User: The target is an archaeal HIT domain-containing protein, and the binder is a nanobody, numbered sequentially.

Target sequence: MNCIFCKIVKKEIPAKIIFETEKSLAFMDAFPLAKGHSLVVTKTHYEKVQDISKEDNADLFETVRRTISKVDKITDATLLAVHNGKQSGQEVPHVHVHLIPRSSEDSAGPVHSMFPNPPQLSDKDIQTIYEKLKES

Starting nanobody: EVQLQASGGGLVQAGGSLRLSCAASRSDFELLTFGWYRQAPGKQRELVASITIGGRARYPDSVKGRFAISRDNAENTVYLQMNSLKPEDTAVYYCNTAITAALEFWGQGTQVTVSS

This is the structural model for those sequences.
């Protein structure tokens, strides 16, 4: 498969690597949303977060935790975002965690500002959704 | 290796429009993210538009609302539509693709001159 993140993991193309663990790699984004915007990817090709093995998932978030310590040197606040699935905005079908430095001056809003139209949900709607989410 | 050719520059009156083109030489064009940059004499090169693989565009405040980046995957071409041009938009304009922060390819620049 012609995956850009797989090629970076294999060192087939160079990247500005920040941190690396056994199962994960952190590097700078090529077209950053903010100064210091970085990515943490799984070394094994997984398309969605729920497909990651337990071991690789534990390594991924430990790598995220340690990489945030570096990224927070920029602004002391980091937005973590994962586009999980094409409809969520995933453009490269390989799990990657965005680490985006935030500041009061960046004119970007929190996640809430991305959704200007709140859903109108009745009590019945809420209960139906709740039962669906609790199913095994 | 990616080869990029930027074109469409020229002399235009303030308030006018130009459309820049950036032709890419690779068949995997749709897997690339592109940017348009400009550099005026004595100034640092600055990003004026970027477009993701999925077609999401971003602009700095200095050009937002006036410039529009687009891509045509069938023609392997990225465009920059520049409207309401001002003399301070005078610069050499470059297109680029950056595969990673350590691997980028640049086209030759095209001169845009906006007269008052």
């Amino acid at each position: 498969m012609n995956c850009i993140f797989c090629k970076i993991v294999k060192k087939e193309i160079p990247a500005k690597i920040i941190f690396e663990t056994e199962k994960s790699l952190a590097f700078m984004d090529a077209f950053p949303l903010a100064k210091g915007h970085s990515l943490v990817v799984t070394k094994t090709h997984y398309e969605k977060v729920q497909d990651i093995s337990k071991e690789d998932n534990a390594d991924l978030f430990e790598t995220v935790r340690r990489t945030i310590s570096k990224v927070d040197k920029i602004t002391d606040a980091t937005l973590l975002a994962v586009h999980n699935g094409k409809q969520s905005g995933q453009e490269v079908p390989h799990v990657h965690v965005h680490l985006i430095p935030r500041s009061s001056e960046d004119s970007a809003g929190p996640v809430h500002s991305m959704f200007p139209n709140p859903p109108q949900l009745s009590d019945k709607d809420i209960q139906t959704i709740y039962e669906k989410l609790k199913e095994s | 290796e990616v080869q990029l050719q930027a074109s469409g520059g020229g002399l235009v009156q303030a308030g006018g429009s130009l459309r820049l083109s950036c032709a890419a030489s690779r068949s995997d064009f749709e897997l690339l993210t592109f940017g348009w940059y400009r550099q005026a004499p004595g100034k640092q090169r600055e990003l004026v538009a970027s477009i993701t693989i999925g077609g999401r565009a971003r602009y700095p405040d200095s050009v937002k609302g006036r410039f529009a980046i687009s891509r045509d995957n069938a023609e392997n071409t990225v465009y920059l539509q520049m409207n309401s041009l001002k003399p301070e938009d005078t610069a050499v304009y470059y297109c680029n693709t950056a595969i990673t922060a350590a691997l980028e390819f640049w086209g030759q620049g095209t001169q845009v001159t906006v007269s008052s």

Reply: Every structure and binding effect described here is a computed prediction, not a measurement.

User: The first round is L31T+T100Q. In CDR1, L31 rests against the target's N2. In CDR3, T100 contacts the target's I8, I13, P14 and A15 and hydrogen-bonds to the P14 backbone. What happens?

Reply: Predicted affinity is much lower, and no reliable binding pose emerges. Glutamine may be too long for the enclosed spot that threonine occupies, though the two substitutions cannot be judged separately. The starting design stays.

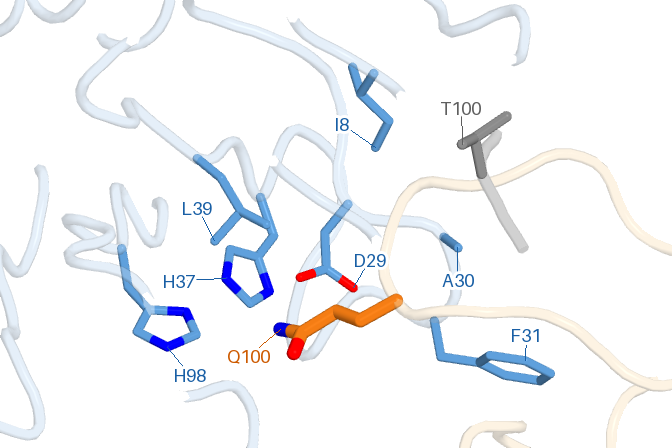
T100Q is overlaid on the earlier pose near target I8, D29, A30 and F31, with the old side chain gray, the new one orange and the target blue. These views use one predicted model apiece and draw its polar contacts as dashes; the discussion ignores those that don't recur across predictions.

User: What about A101V? This CDR3 alanine lies against the target's K16.

Reply: The modelled interaction gets weaker. Valine keeps K16 and reaches target M28, while target I13 loses contact with the binder's T100 and meets I99 instead. The branched side chain may nudge the loop out of its preferred fit.

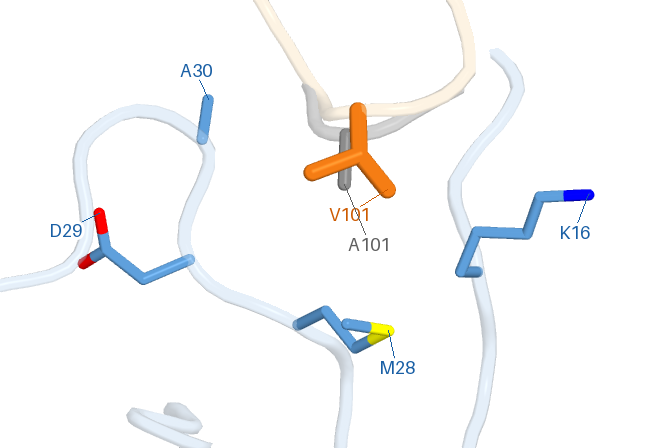
A101V is shown beside target K16, M28, D29 and A30.

User: Next is G35I+I99V. G35 in CDR1 only grazes the target's F31, and I99 in CDR3 contacts the target's I4.

Reply: This pair underperforms the starting design in silico. I35 does reach target F31, but V99 trades I4 for I13. The binder's R58 loses target P32 and L33, and T100 loses I13. Added bulk at 35 or a shorter side chain at 99 could be shifting the binder.

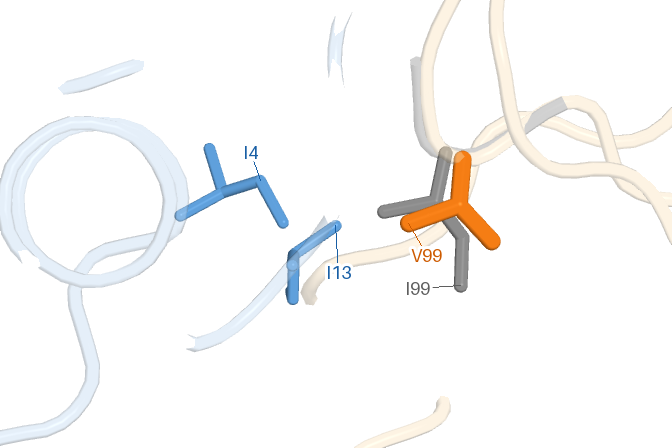
I99V is shown with target I4 and I13.

User: And I99V+A101W, which replaces the CDR3 residues touching the target's I4 and K16, respectively?

Reply: The combination is predicted to be very harmful, leaving no dependable pose. Tryptophan probably crowds a site where even valine was unfavorable, although I99V may contribute.

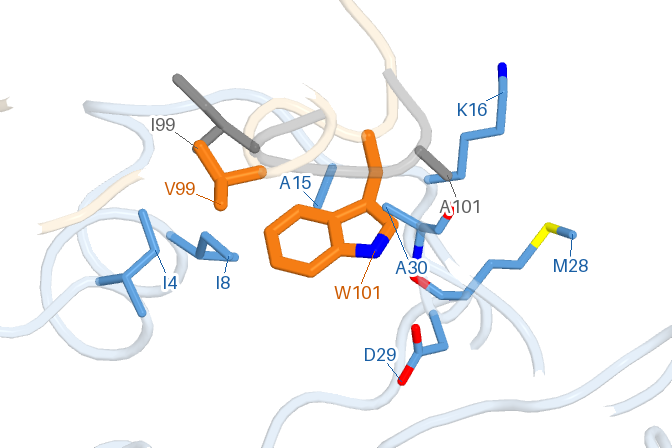
A101W and I99V are shown among target I4, I8, K16 and M28.

User: How does R56Y+T100S fare? R56 in CDR2 forms a salt bridge with the target's E91, hydrogen-bonds to the G89 backbone and lies against both. T100 has its P14 backbone bond and its contacts with target I8, I13, P14 and A15.

Reply: Predicted affinity is higher, making this the best design so far, and both substitutions carry forward. Y56 only brushes E91, so the salt bridge is dispensable in this combination. S100 keeps the P14 bond and the A15 contact. The binder's I99 moves from target I4 to I13, which L103 releases. Serine may supply the useful hydroxyl with less crowding, but neither substitution can be credited alone.

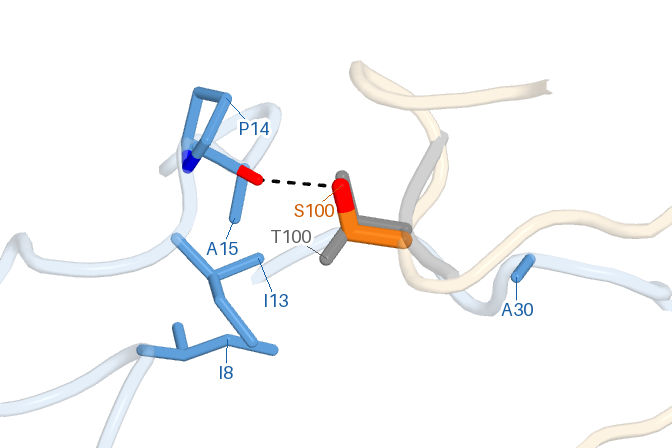
T100S is shown with target I8, I13, P14, A15 and A30.

User: On that design, what does T33G+R58K do? T33 in CDR1 sits against the target's F31, and R58 in CDR2 against the target's L33.

Reply: It weakens the modelled interaction. K58 still touches L33, but G33 hardly reaches F31. Glycine probably leaves that aromatic ring less covered, and lysine offers fewer hydrogen-bond donors than arginine. Either could matter.

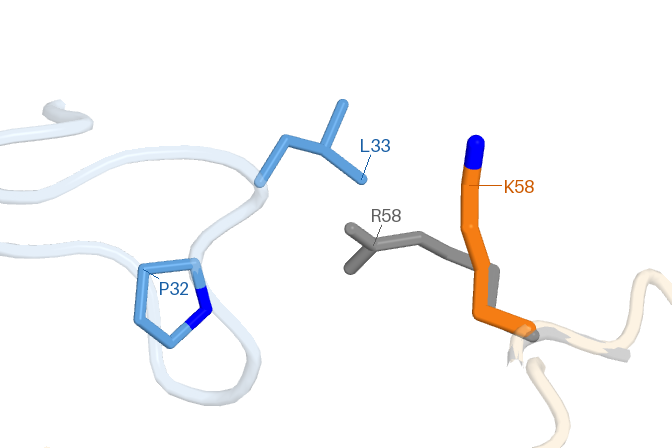
R58K is shown next to target P32 and L33.

User: Now consider A101G. In the best design so far, A101 touches the target's K16 and M28.

Reply: Predicted affinity falls sharply, and the complex has no trustworthy pose. Glycine removes the methyl group and makes the backbone more flexible. Since larger residues also fared poorly, alanine seems to fill this space without overfilling it.

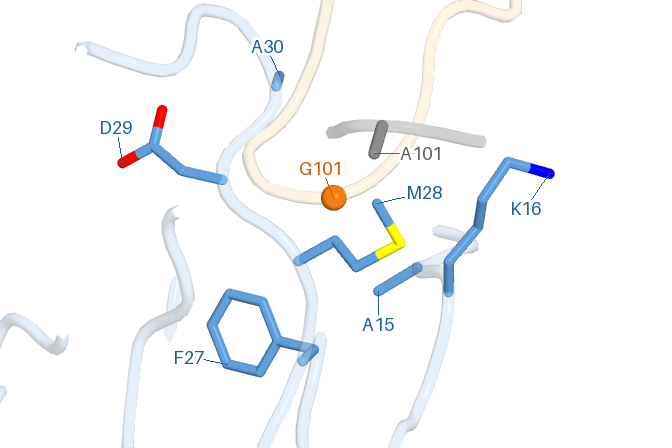
A101G is shown near target A15, K16, F27 and M28.

User: What about G54A in CDR2, where the glycine backbone hydrogen-bonds to the target's E91?

Reply: It is predicted to be harmless, with no clear gain, and is not carried forward. Alanine keeps the bond and also rests against E91. A backbone bond needs no particular side chain, and there appears to be room for a methyl group.

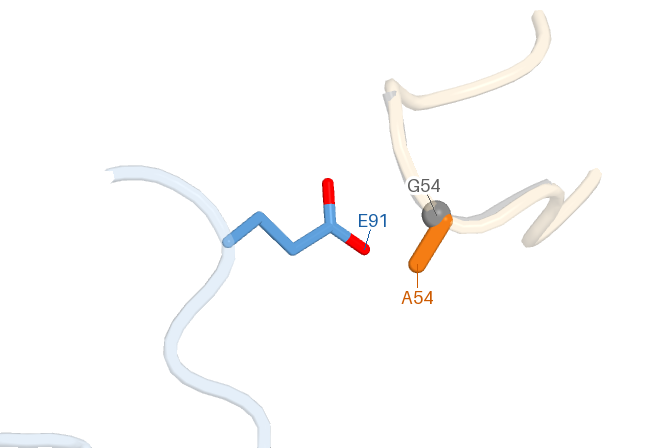
G54A is shown beside target E91.

User: And T33M, replacing the threonine that lies on the target's F31?

Reply: Predicted affinity is about the same, so T33 stays. Methionine also lies on F31, suggesting that this contact needs some nonpolar surface more than it needs threonine's hydroxyl.

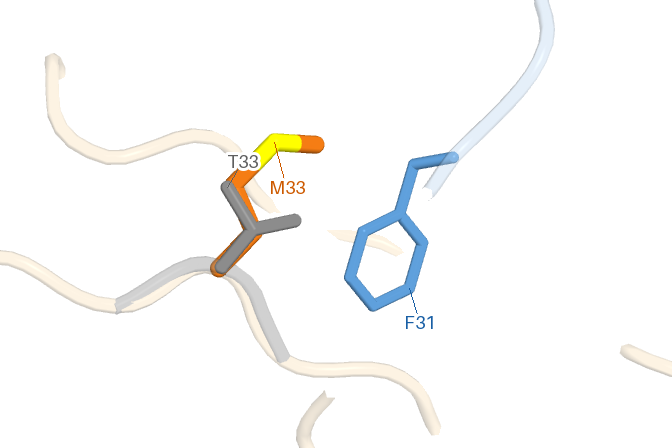
T33M is shown with target F31.

User: The next round is S100E+L103Y in CDR3. S100 bonds to the target's P14 backbone and touches A15, while L103 rests on P14.

Reply: The modelled interaction gets far weaker, with no convincing pose. Glutamate would push a charge into a tight site and, unlike serine, cannot normally donate a hydrogen bond. The bulkier tyrosine may add to the problem.

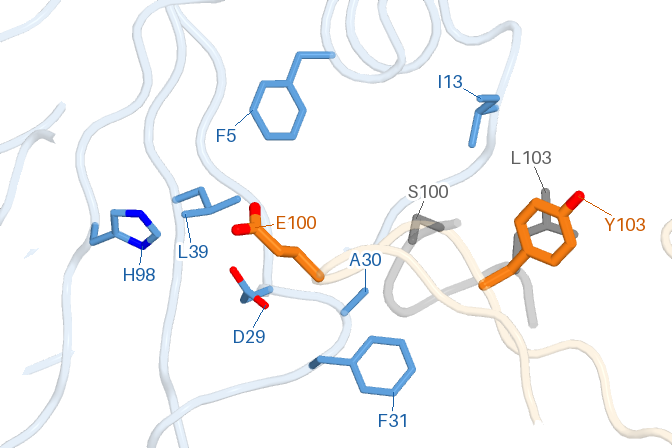
S100E and L103Y are overlaid on the earlier pose near target F5, I13, D29 and F31.

User: What comes of T33I+I99P? Here T33 contacts the target's F31, and I99 the target's I13.

Reply: The variant badly underperforms in silico and yields no reliable pose. Proline could distort CDR3 and reduce its hydrophobic contact. Position 33 accepted methionine, but branched isoleucine might fit differently, so the cause remains uncertain.

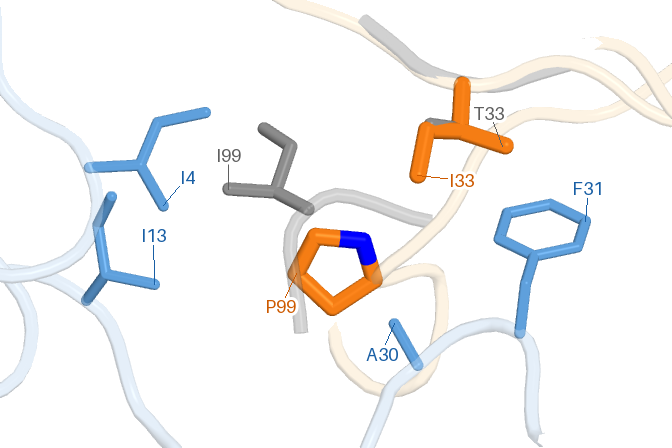
I99P and T33I are overlaid on the earlier pose with target I4, I13, A30 and F31.

User: What about L31I alone? This CDR1 leucine now just skims the target's N2 and I4.

Reply: It outperforms the best design so far in silico and takes its place. I31 itself makes no consistent target contact. Instead, the binder's F29 gains target I13, L32 gains target V92, and T52 settles against target E91, although I53 loses a backbone bond to E91. The benefit looks indirect, perhaps because isoleucine's branching near the backbone reshapes CDR1.

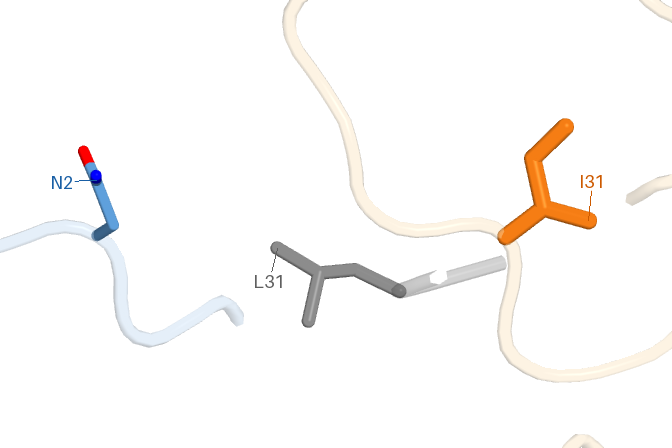
L31I is shown with target N2.

User: With I31 in place, how does I53N do? I53 in CDR2 lies against the target's E91.

Reply: Predicted affinity is much lower. Asparagine makes only glancing contact with E91, and the binder's R58 loses its bond to the target's P32 backbone. Although glutamate is charged, its side chain has a nonpolar stretch that isoleucine may cover better.

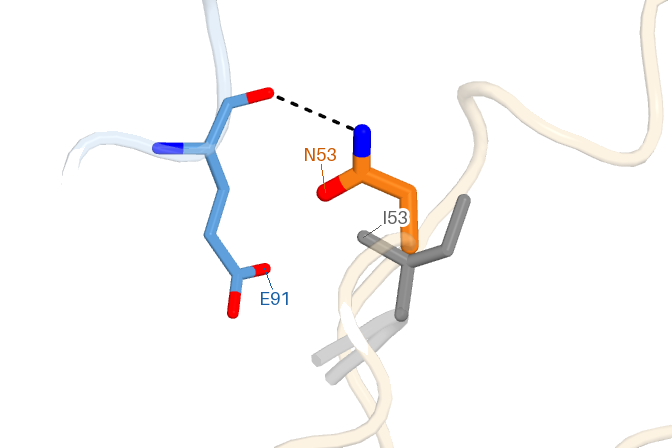
I53N is shown next to target E91.

User: And S100F, at the serine that bonds to the target's P14 backbone and touches A15?

Reply: That is predicted to be highly harmful, and no credible pose remains. Phenylalanine removes the hydroxyl and adds a large ring. This single substitution supports what the glutamine and glutamate pairs suggested: position 100 seems to need a small hydrogen-bond donor.

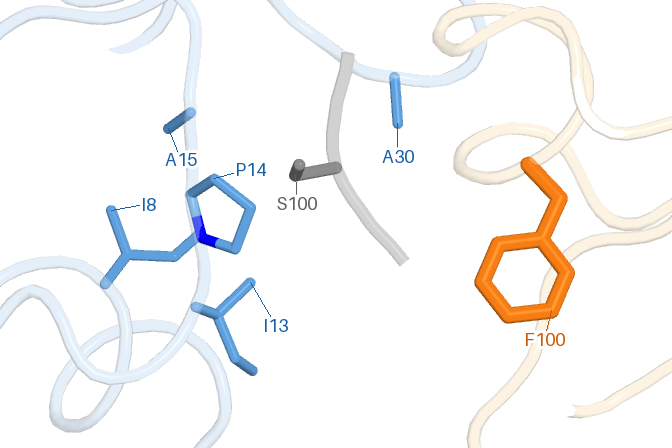
S100F is overlaid on the earlier pose among target I8, I13, P14, A15 and A30.

User: What does F34W do? This CDR1 phenylalanine has only marginal contact with the target's F31.

Reply: The modelled interaction gets weaker. Tryptophan is just as distant from F31. The binder's A102 gains target K16, but R58 loses its bond to the target's P32 backbone. The larger ring may disturb the nanobody's own packing, which the interface contacts cannot establish.

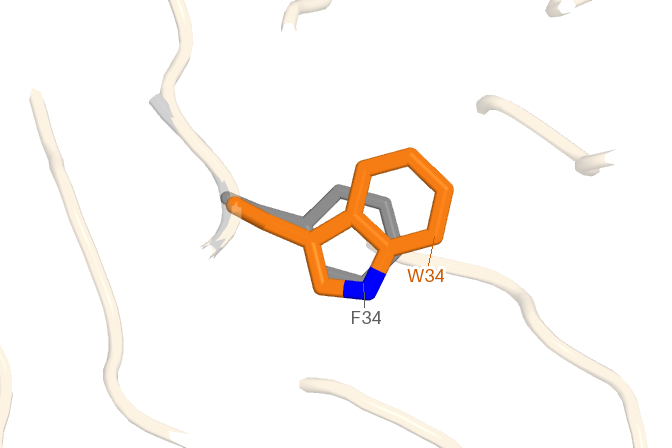
F34W is shown with no target residue close enough to draw.

User: How about I53T+I99R? I53 rests on the target's E91, and I99 now contacts both I4 and I13 of the target.

Reply: Predicted affinity drops steeply, and the binder finds no dependable pose. Arginine would place a charge against two hydrophobic residues, while threonine reduces the nonpolar surface at 53. Both are plausible causes.

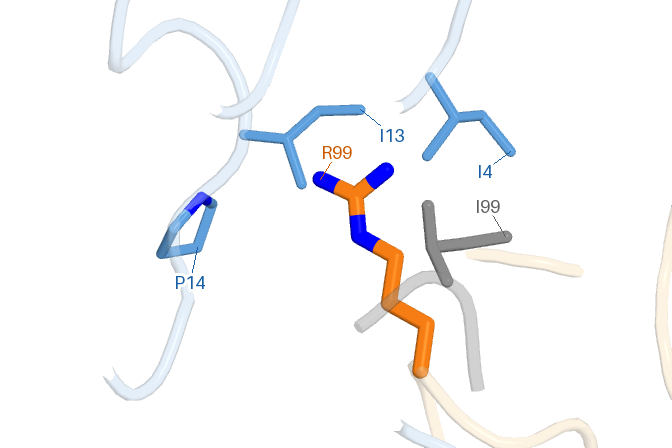
I99R is overlaid on the earlier pose near target I4, I13 and P14.

User: And A102F in CDR3, where alanine touches the target's P14 and A15?

Reply: It underperforms by a wide margin in silico, without a reliable pose. This part of CDR3 runs close along the target's loop, probably leaving too little room for a ring.

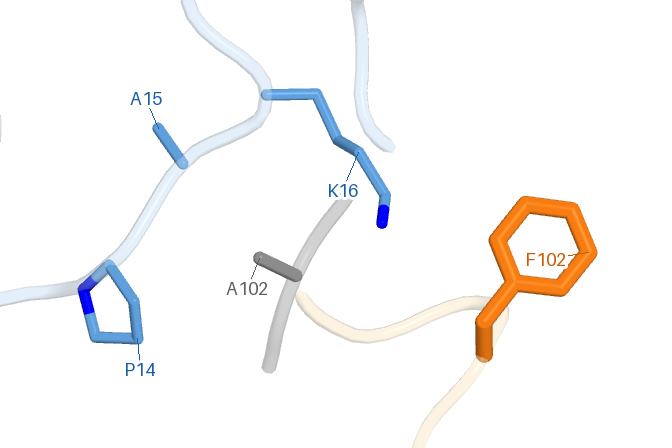
A102F is overlaid on the earlier pose beside target P14, A15 and K16.

User: Which design is best overall, and what does this target want from a binder?

Reply: The best carries L31I+R56Y+T100S. Its predicted affinity is much higher than the starting design's, and its interface is modelled with confidence.

Final sequence: EVQLQASGGGLVQAGGSLRLSCAASRSDFEILTFGWYRQAPGKQRELVASITIGGYARYPDSVKGRFAISRDNAENTVYLQMNSLKPEDTAVYYCNTAISAALEFWGQGTQVTVSS

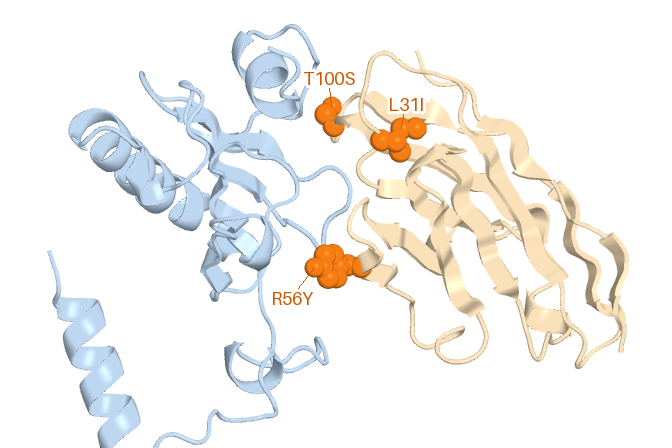
The final complex is shown with the target pale blue, the binder pale orange and the substituted side chains as orange spheres.

The predictions favor a compact CDR3 fitted closely against the target's I13 to K16. Binder position 100 wants a small hydroxyl side chain to bond to the P14 backbone, with serine in the best design. Alanine suits 101, against target K16 and M28, and 102, against P14 and A15. I99 covers target I4 and I13 and is best left hydrophobic, though it was only changed in pairs.

The target's F31 is covered by binder A98 and by threonine or methionine at 33. Isoleucine at binder position 31 seems to help indirectly, with its neighbors F29 and L32 meeting target I13 and V92. In CDR2, the predictions favor surrounding target E91 with hydrogen bonds from T52 and the backbone of a small residue at 54, plus nonpolar contact from I53. A salt bridge from position 56 is not required. R58 bonds to the backbone of target P32 and L33, and several poorer variants lose the P32 bond.

They disfavor large side chains at binder positions 100 to 102, glycine or valine at 101, asparagine at 53 and tryptophan at 34. On weaker, paired evidence, charge at 99 or 100 and proline at 99 are also best avoided.